Designing a nanobody against an Spx/MgsR family transcriptional regulator

An aspartate stands out at this site, a negative charge in a loop just ahead of an alanine-rich helix. It belongs to the target, an Spx/MgsR family transcriptional regulator from Zoogloeaceae. All structures and binding effects here are computed rather than measured, and they may be mistaken.

Target sequence: MPTTIHGIRNCDTMKKTFAWFDGAGVAYQLHDYKKAGVDAATLARWCEKLGWEALVNKRGTTWRRLPPEQQAIADTAAAIALMQAQPSLIRRPVVEFADGGLVVGLDTEAFERHNRGRAQPPAGTPDTPR

Starting nanobody sequence: QVQLVESGGGLVQVGGSLRLSCVVSGSIGKYYVMGWYRQAPGKRREMVADILSEDVTLYAGSVKGRFTISRDNAKKTSYLQMNNVKPEDTGVYYCRLVSGRIYWGQGTQVTVSS

Numbering runs sequentially along each chain, not by an antibody scheme. The aspartate, target D75, forms a salt bridge with binder R96 and a hydrogen bond with framework Y37. In the binder's CDR1, Y31 rests on target Q84 and A85, and V33 on A81. In CDR2, D50 meets target A77, L52 meets I80, and V56 covers A40 and A41. In CDR3, V98 lies against target A78, the G100 backbone hydrogen-bonds to Q70, and R101 pairs with E69. This design is the current lead at the outset, and every substitution is in the binder.

Mutant 1. Think of L52V with R101K as a predicted downgrade to binding. In CDR2, valine still reaches target I80, but in CDR3, lysine only grazes target E69 and the salt bridge disappears. Binder V33 also leaves target A81. The missing charge pair is a plausible cause, though neither substitution is tested alone.

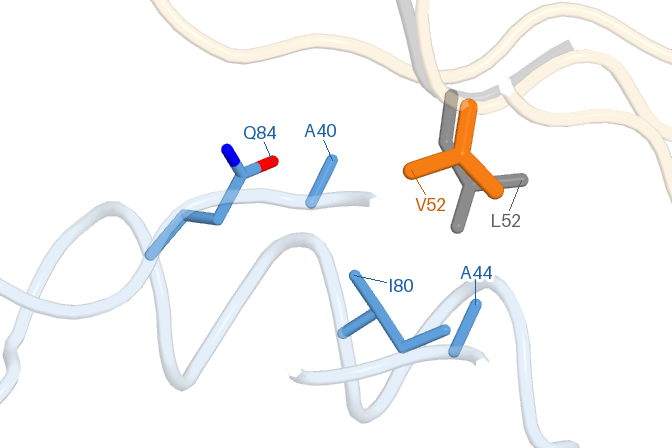
L52V near target A40, A44, I80 and Q84, with the old side chain gray, the new one orange and target residues blue. Each close-up shows one of several predicted models, with close polar atoms joined by dashes; the text counts only contacts that most of the models share.

Mutant 2. The Y31H, T57P variant is predicted to bind about as tightly as the current lead. The smaller CDR1 ring loses target Q84 and only brushes A85, while position 57 in CDR2 makes no lasting contact either way. Binder V33 leaves target A81, but binder S53 gains a hydrogen bond to Q84, and binder E54 engages D39 and the A40 backbone. Gains may offset losses, and the starting design stays.

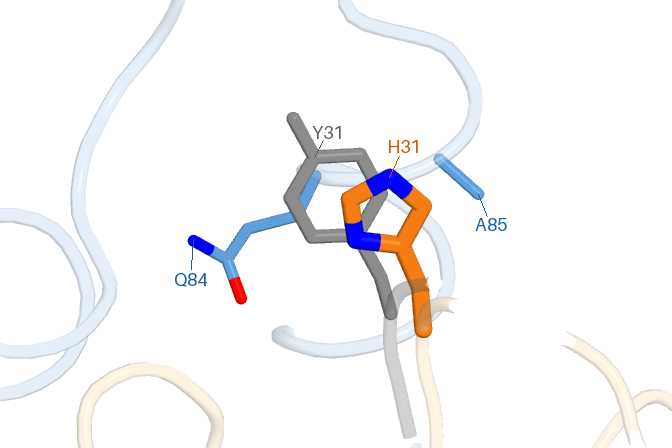
Y31H beside target Q84 and A85.

Mutant 3. The affinity computed for V33T with I102V trails that of the current lead. Threonine brings a hydroxyl to the alanine-rich helix, and its contact shifts from target A81 to A77. In CDR3, the shorter valine gives up a faint touch on target A74. Both changes trim nonpolar surface, which may explain the cost.

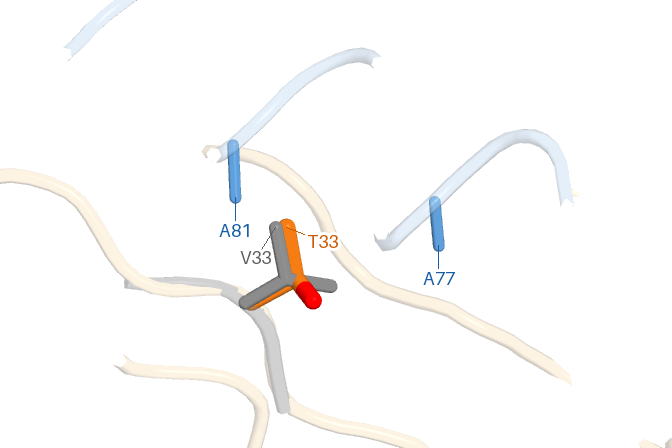
V33T beside target A77 and A81.

Mutant 4. With Y31D and V33R, the modelled complex seems far more loosely bound. No reliable arrangement emerges, so the new contacts are unknown. The old CDR1 residues cover target A81, Q84 and A85, an uncharged patch that probably offers two charged side chains little return for shedding their water.

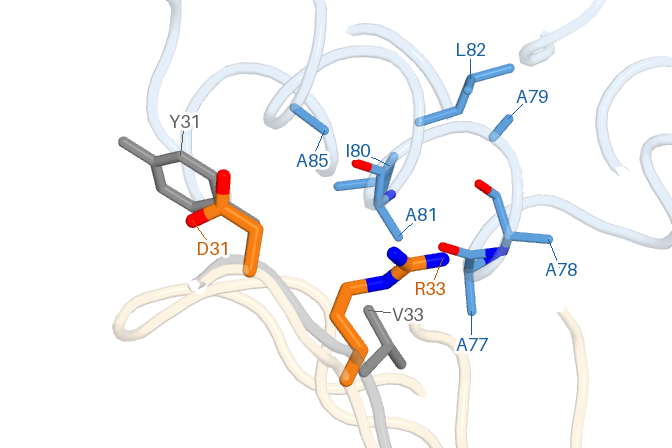
Y31D and V33R laid onto the earlier design's pose, near target A77, A78, A81 and A85.

Mutant 5. Think of V33I with R96Y as a large downgrade to predicted binding. The binder cannot be placed with confidence. Tyrosine lacks the charge for the salt bridge to target D75, and isoleucine adds bulk against target A81. Either could be responsible.

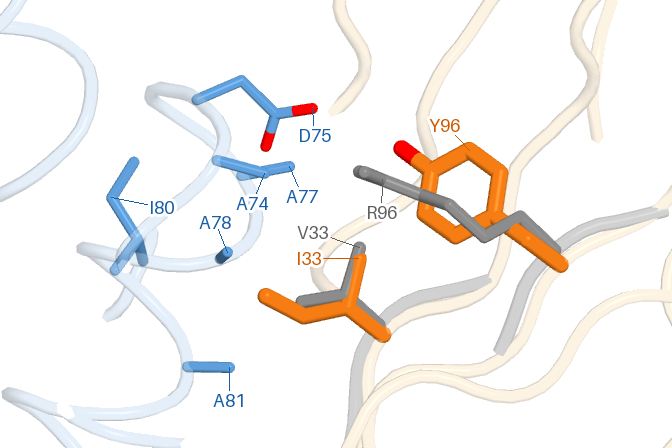
R96Y and V33I laid onto the earlier design's pose, near target D75, A77, A78 and A81.

Mutant 6. The L52T, G100L variant is expected to bind more tightly than the current lead, and replaces it. Position 52 trades target I80 for A40, and leucine keeps glycine's backbone hydrogen bond to target Q70. Binder V33 loses target A81, but binder E54 settles against D39 and A40, hydrogen-bonding to the A40 backbone. The smaller threonine may let CDR2 sit closer, although leucine could also contribute.

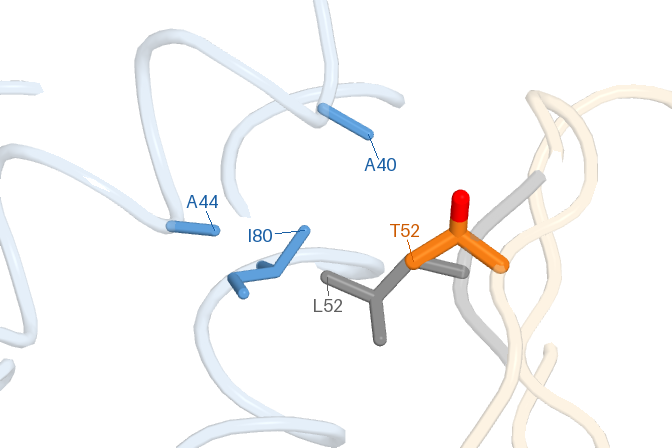
L52T among target A40, A44 and I80.

Mutant 7. The predicted affinity with Y31H and T52L falls far below that of the current lead. Tyrosine on target Q84 and A85 and threonine on target A40 are both replaced, and no dependable structure results. Histidine is tolerated alongside L52 in mutant 2, so the known contacts do not explain so large a drop.

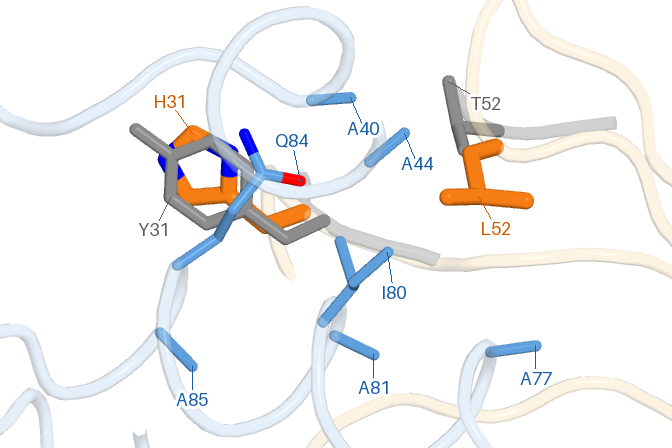
Y31H and T52L with target A40, I80, Q84 and A85.

Mutant 8. With T52L and I102L, the modelled complex seems more loosely bound. Leucine 52 touches target A40 and regains I80, yet binder E54 loses its hold on D39 and A40. Position 102 has no stable contact before or after. This mirrors mutant 6 and suggests that leucine at 52 can hinder the seating of E54.

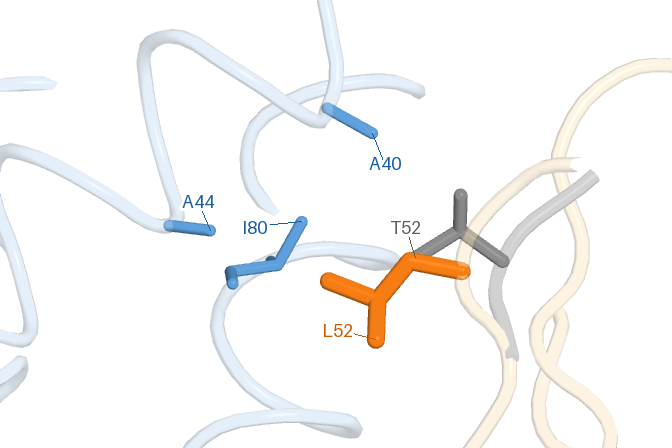
T52L among target A40, A44 and I80.

Mutant 9. Think of E54Q with V56N as a severe predicted downgrade to binding. The mutant's placement is uncertain. In the current lead, E54 hydrogen-bonds to target Q84 and the A40 backbone, while V56 covers target A40 and A41. A carboxylate suits the exposed backbone at the start of a helix, and valine suits alanines, so two neutral amides probably fit less well.

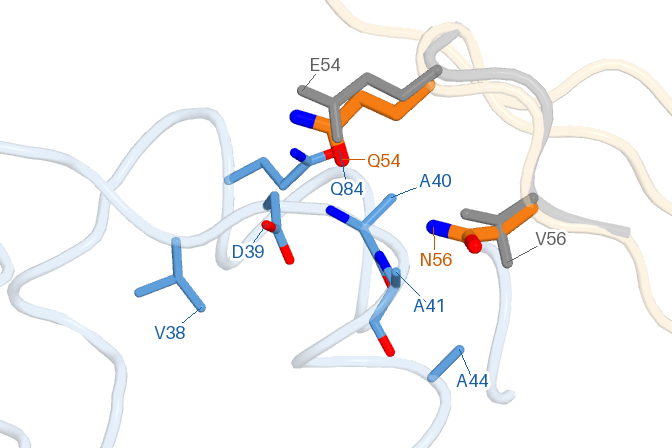
E54Q and V56N laid onto the earlier design's pose, near target D39, A40, A41 and Q84.

Mutant 10. The V33I, L58D variant is predicted to bind much less tightly than the current lead. It yields no trustworthy complex. Isoleucine may crowd target A77, where V33 now rests, and aspartate puts a charge in CDR2 where leucine skims target T76 and I80. V33I again has a partner, so its own share is unknown.

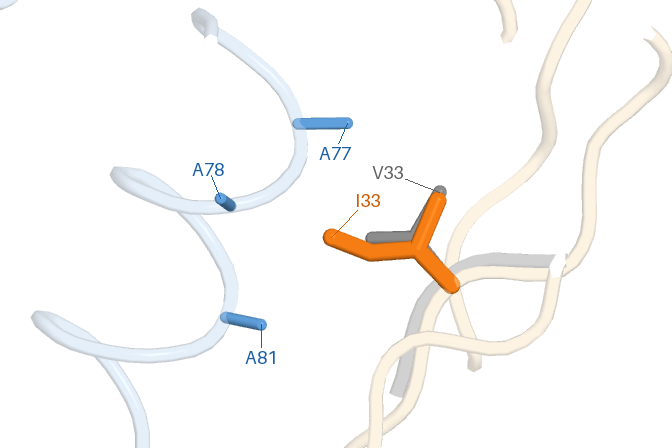
V33I laid onto the earlier design's pose, near target A77, A78 and A81.

Mutant 11. The affinity computed for Y31S with I102Y exceeds that of the current lead, and both carry forward. Where isoleucine has no lasting contact, tyrosine 102 lies against target A74 and A78 and hydrogen-bonds to the backbone of A72 and A74. Binder L100 also closes onto target Q70. Serine 31 scarcely reaches target Q84 and A85, so the gain plausibly arises in CDR3, though the pair is not separated.

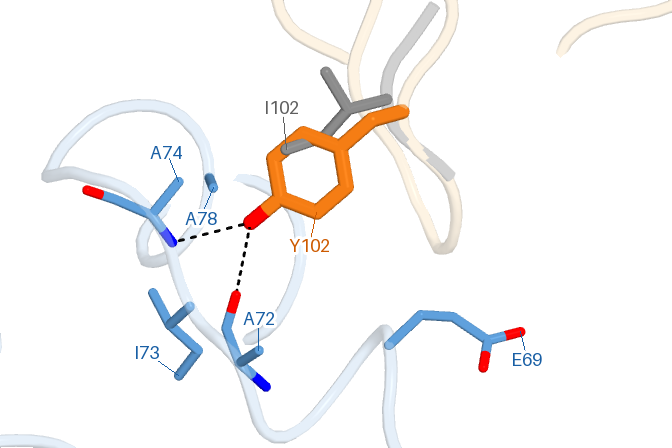
I102Y with target E69, A72, I73, A74 and A78.

Mutant 12. With D50V and E54R, the modelled complex seems more loosely bound. The binder adopts a different pose, with position 50 moving from target A77 to A19. Arginine holds no steady contact, forfeiting glutamate's links to target D39, A40 and Q84. Removing both acidic residues may unseat CDR2.

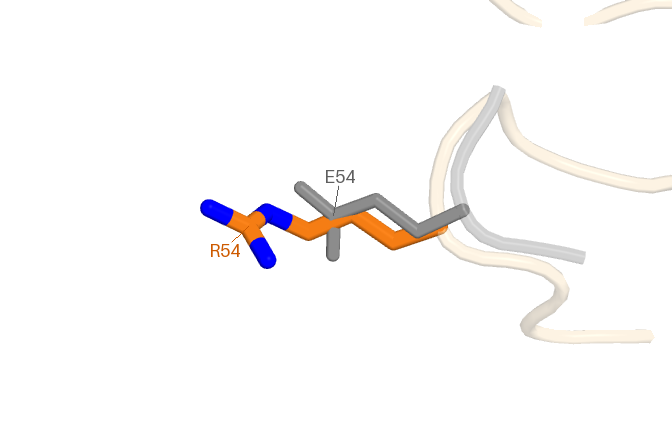
E54R with the old binder laid onto the new pose, and no target residue close enough to draw.

Mutant 13. Think of V33W with D50V as a major downgrade to expected binding. No convincing bound arrangement appears. Both original residues rest on target A77, where a tryptophan probably lacks room, although losing the aspartate may matter too.

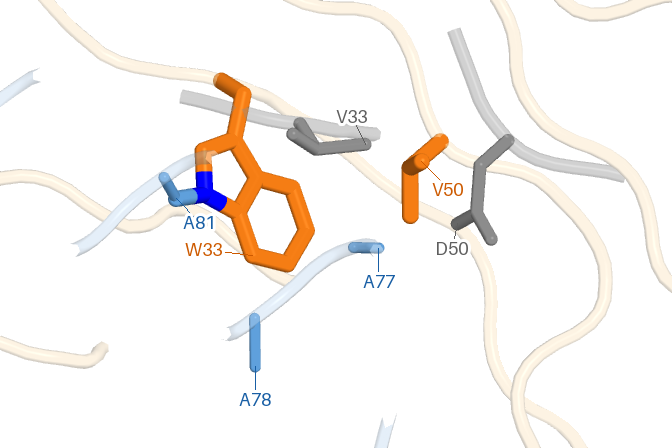
V33W and D50V with target A77, A78 and A81.

Mutant 14. The Y32L, V98I variant is predicted to bind far less tightly than the current lead. Leucine 32 in CDR1 gains a contact with target A81, isoleucine 98 stays on A78, and binder L58 reaches A77. However, binder E54 loses target D39, L100 loses its packing against Q70, and Y102 loses its hydrogen bond to A74. Binder D50 also nears the like-charged target D75. The new packing may shift the binder away from its other contacts.

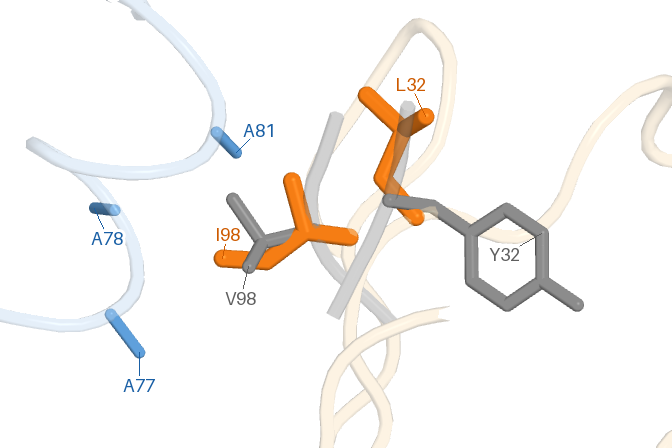
V98I and Y32L with target A77, A78 and A81.

Mutant 15. The predicted affinity with S31Y and L100K exceeds that of the current lead, and this mutant takes over. The restored tyrosine covers target Q84 and A85 again. Lysine gives up leucine's packing against target Q70 and A85 but keeps the backbone hydrogen bond to Q70. Binder L58 meets target A77, and binder Y102 adds a backbone hydrogen bond to E69. Together these gains apparently outweigh binder D50 approaching target D75.

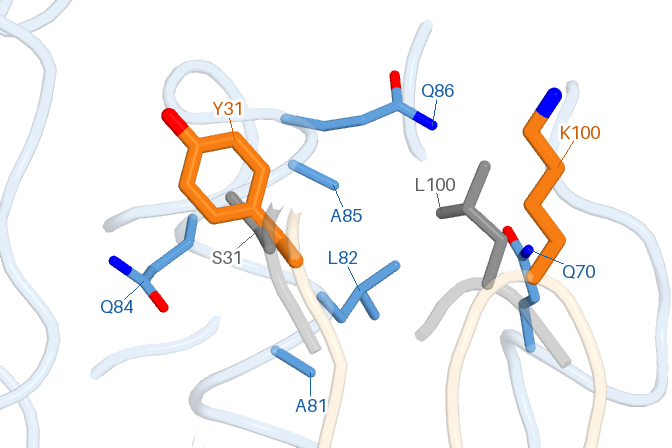
L100K and S31Y with target Q70, A81, Q84 and A85.

Mutant 16. With D50G and L58N, the modelled complex seems far more loosely bound. Its geometry is unresolved. Glycine removes the like charge near target D75, but both replaced side chains lie against target A77. Losing that cover, or making CDR2 more flexible, may cost more than any relief of repulsion.

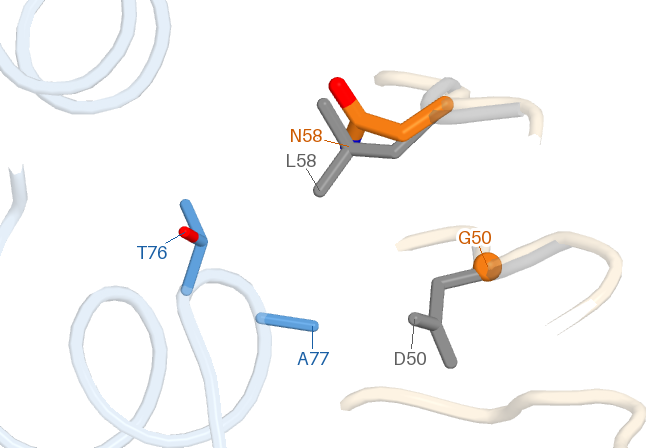
L58N and D50G laid onto the earlier design's pose, near target T76 and A77.

Mutant 17. Think of Y31W with L58F as a steep predicted downgrade to binding. Tryptophan still covers target Q84 and A85, and phenylalanine extends from target A77 to T76 and I80. These contacts do not explain the loss, a reminder that touching more residues need not mean fitting better.

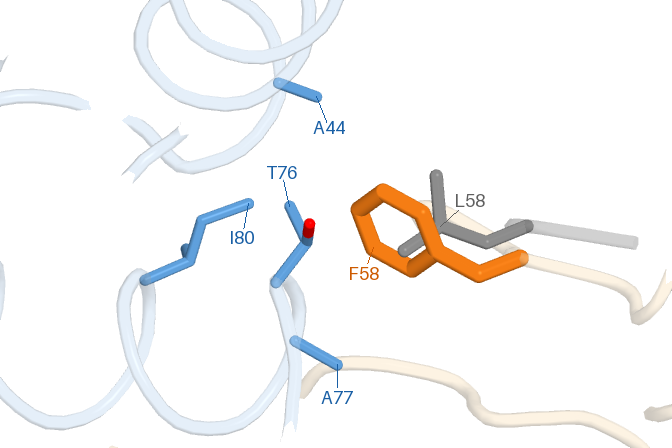
L58F with target A44, T76, A77 and I80.

The best design overall is mutant 15, which differs from the start by L52T, G100K and I102Y. It is predicted to bind far better than the starting nanobody, and its interface is modelled with confidence.

Final sequence: QVQLVESGGGLVQVGGSLRLSCVVSGSIGKYYVMGWYRQAPGKRREMVADITSEDVTLYAGSVKGRFTISRDNAKKTSYLQMNNVKPEDTGVYYCRLVSKRYYWGQGTQVTVSS

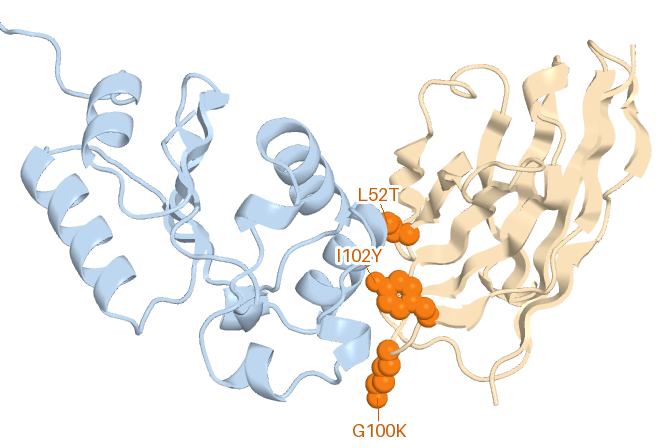
The final complex, with the target pale blue, the binder pale orange and side chains that differ from the start as orange spheres.

What does this target want from a binder? The predictions favor modest side chains over its alanine-rich helices, bordered by polar anchors. Binder V33, D50 and L58 cover target A77, V98 covers A78, and T52 and V56 meet A40. The favored anchors are binder R96 and Y37 for target D75, R101 for target E69, and a glutamate at 54 for target Q84 and the A40 backbone. Tyrosine at 102 supplies both packing and hydrogen bonding along the target loop around A74. Tyrosine also suits position 31, though that position can vary, as can 100, whose backbone bond survives with glycine, leucine or lysine.

Because the substitutions come in pairs, the cautions are inferences. The predictions disfavor extra bulk at binder positions 33, 58 and 98, a return to leucine at 52, tryptophan at 31, and new charged or polar groups at 33, 56 and 58. They also disfavor every tested design that replaces D50, E54, R96 or R101.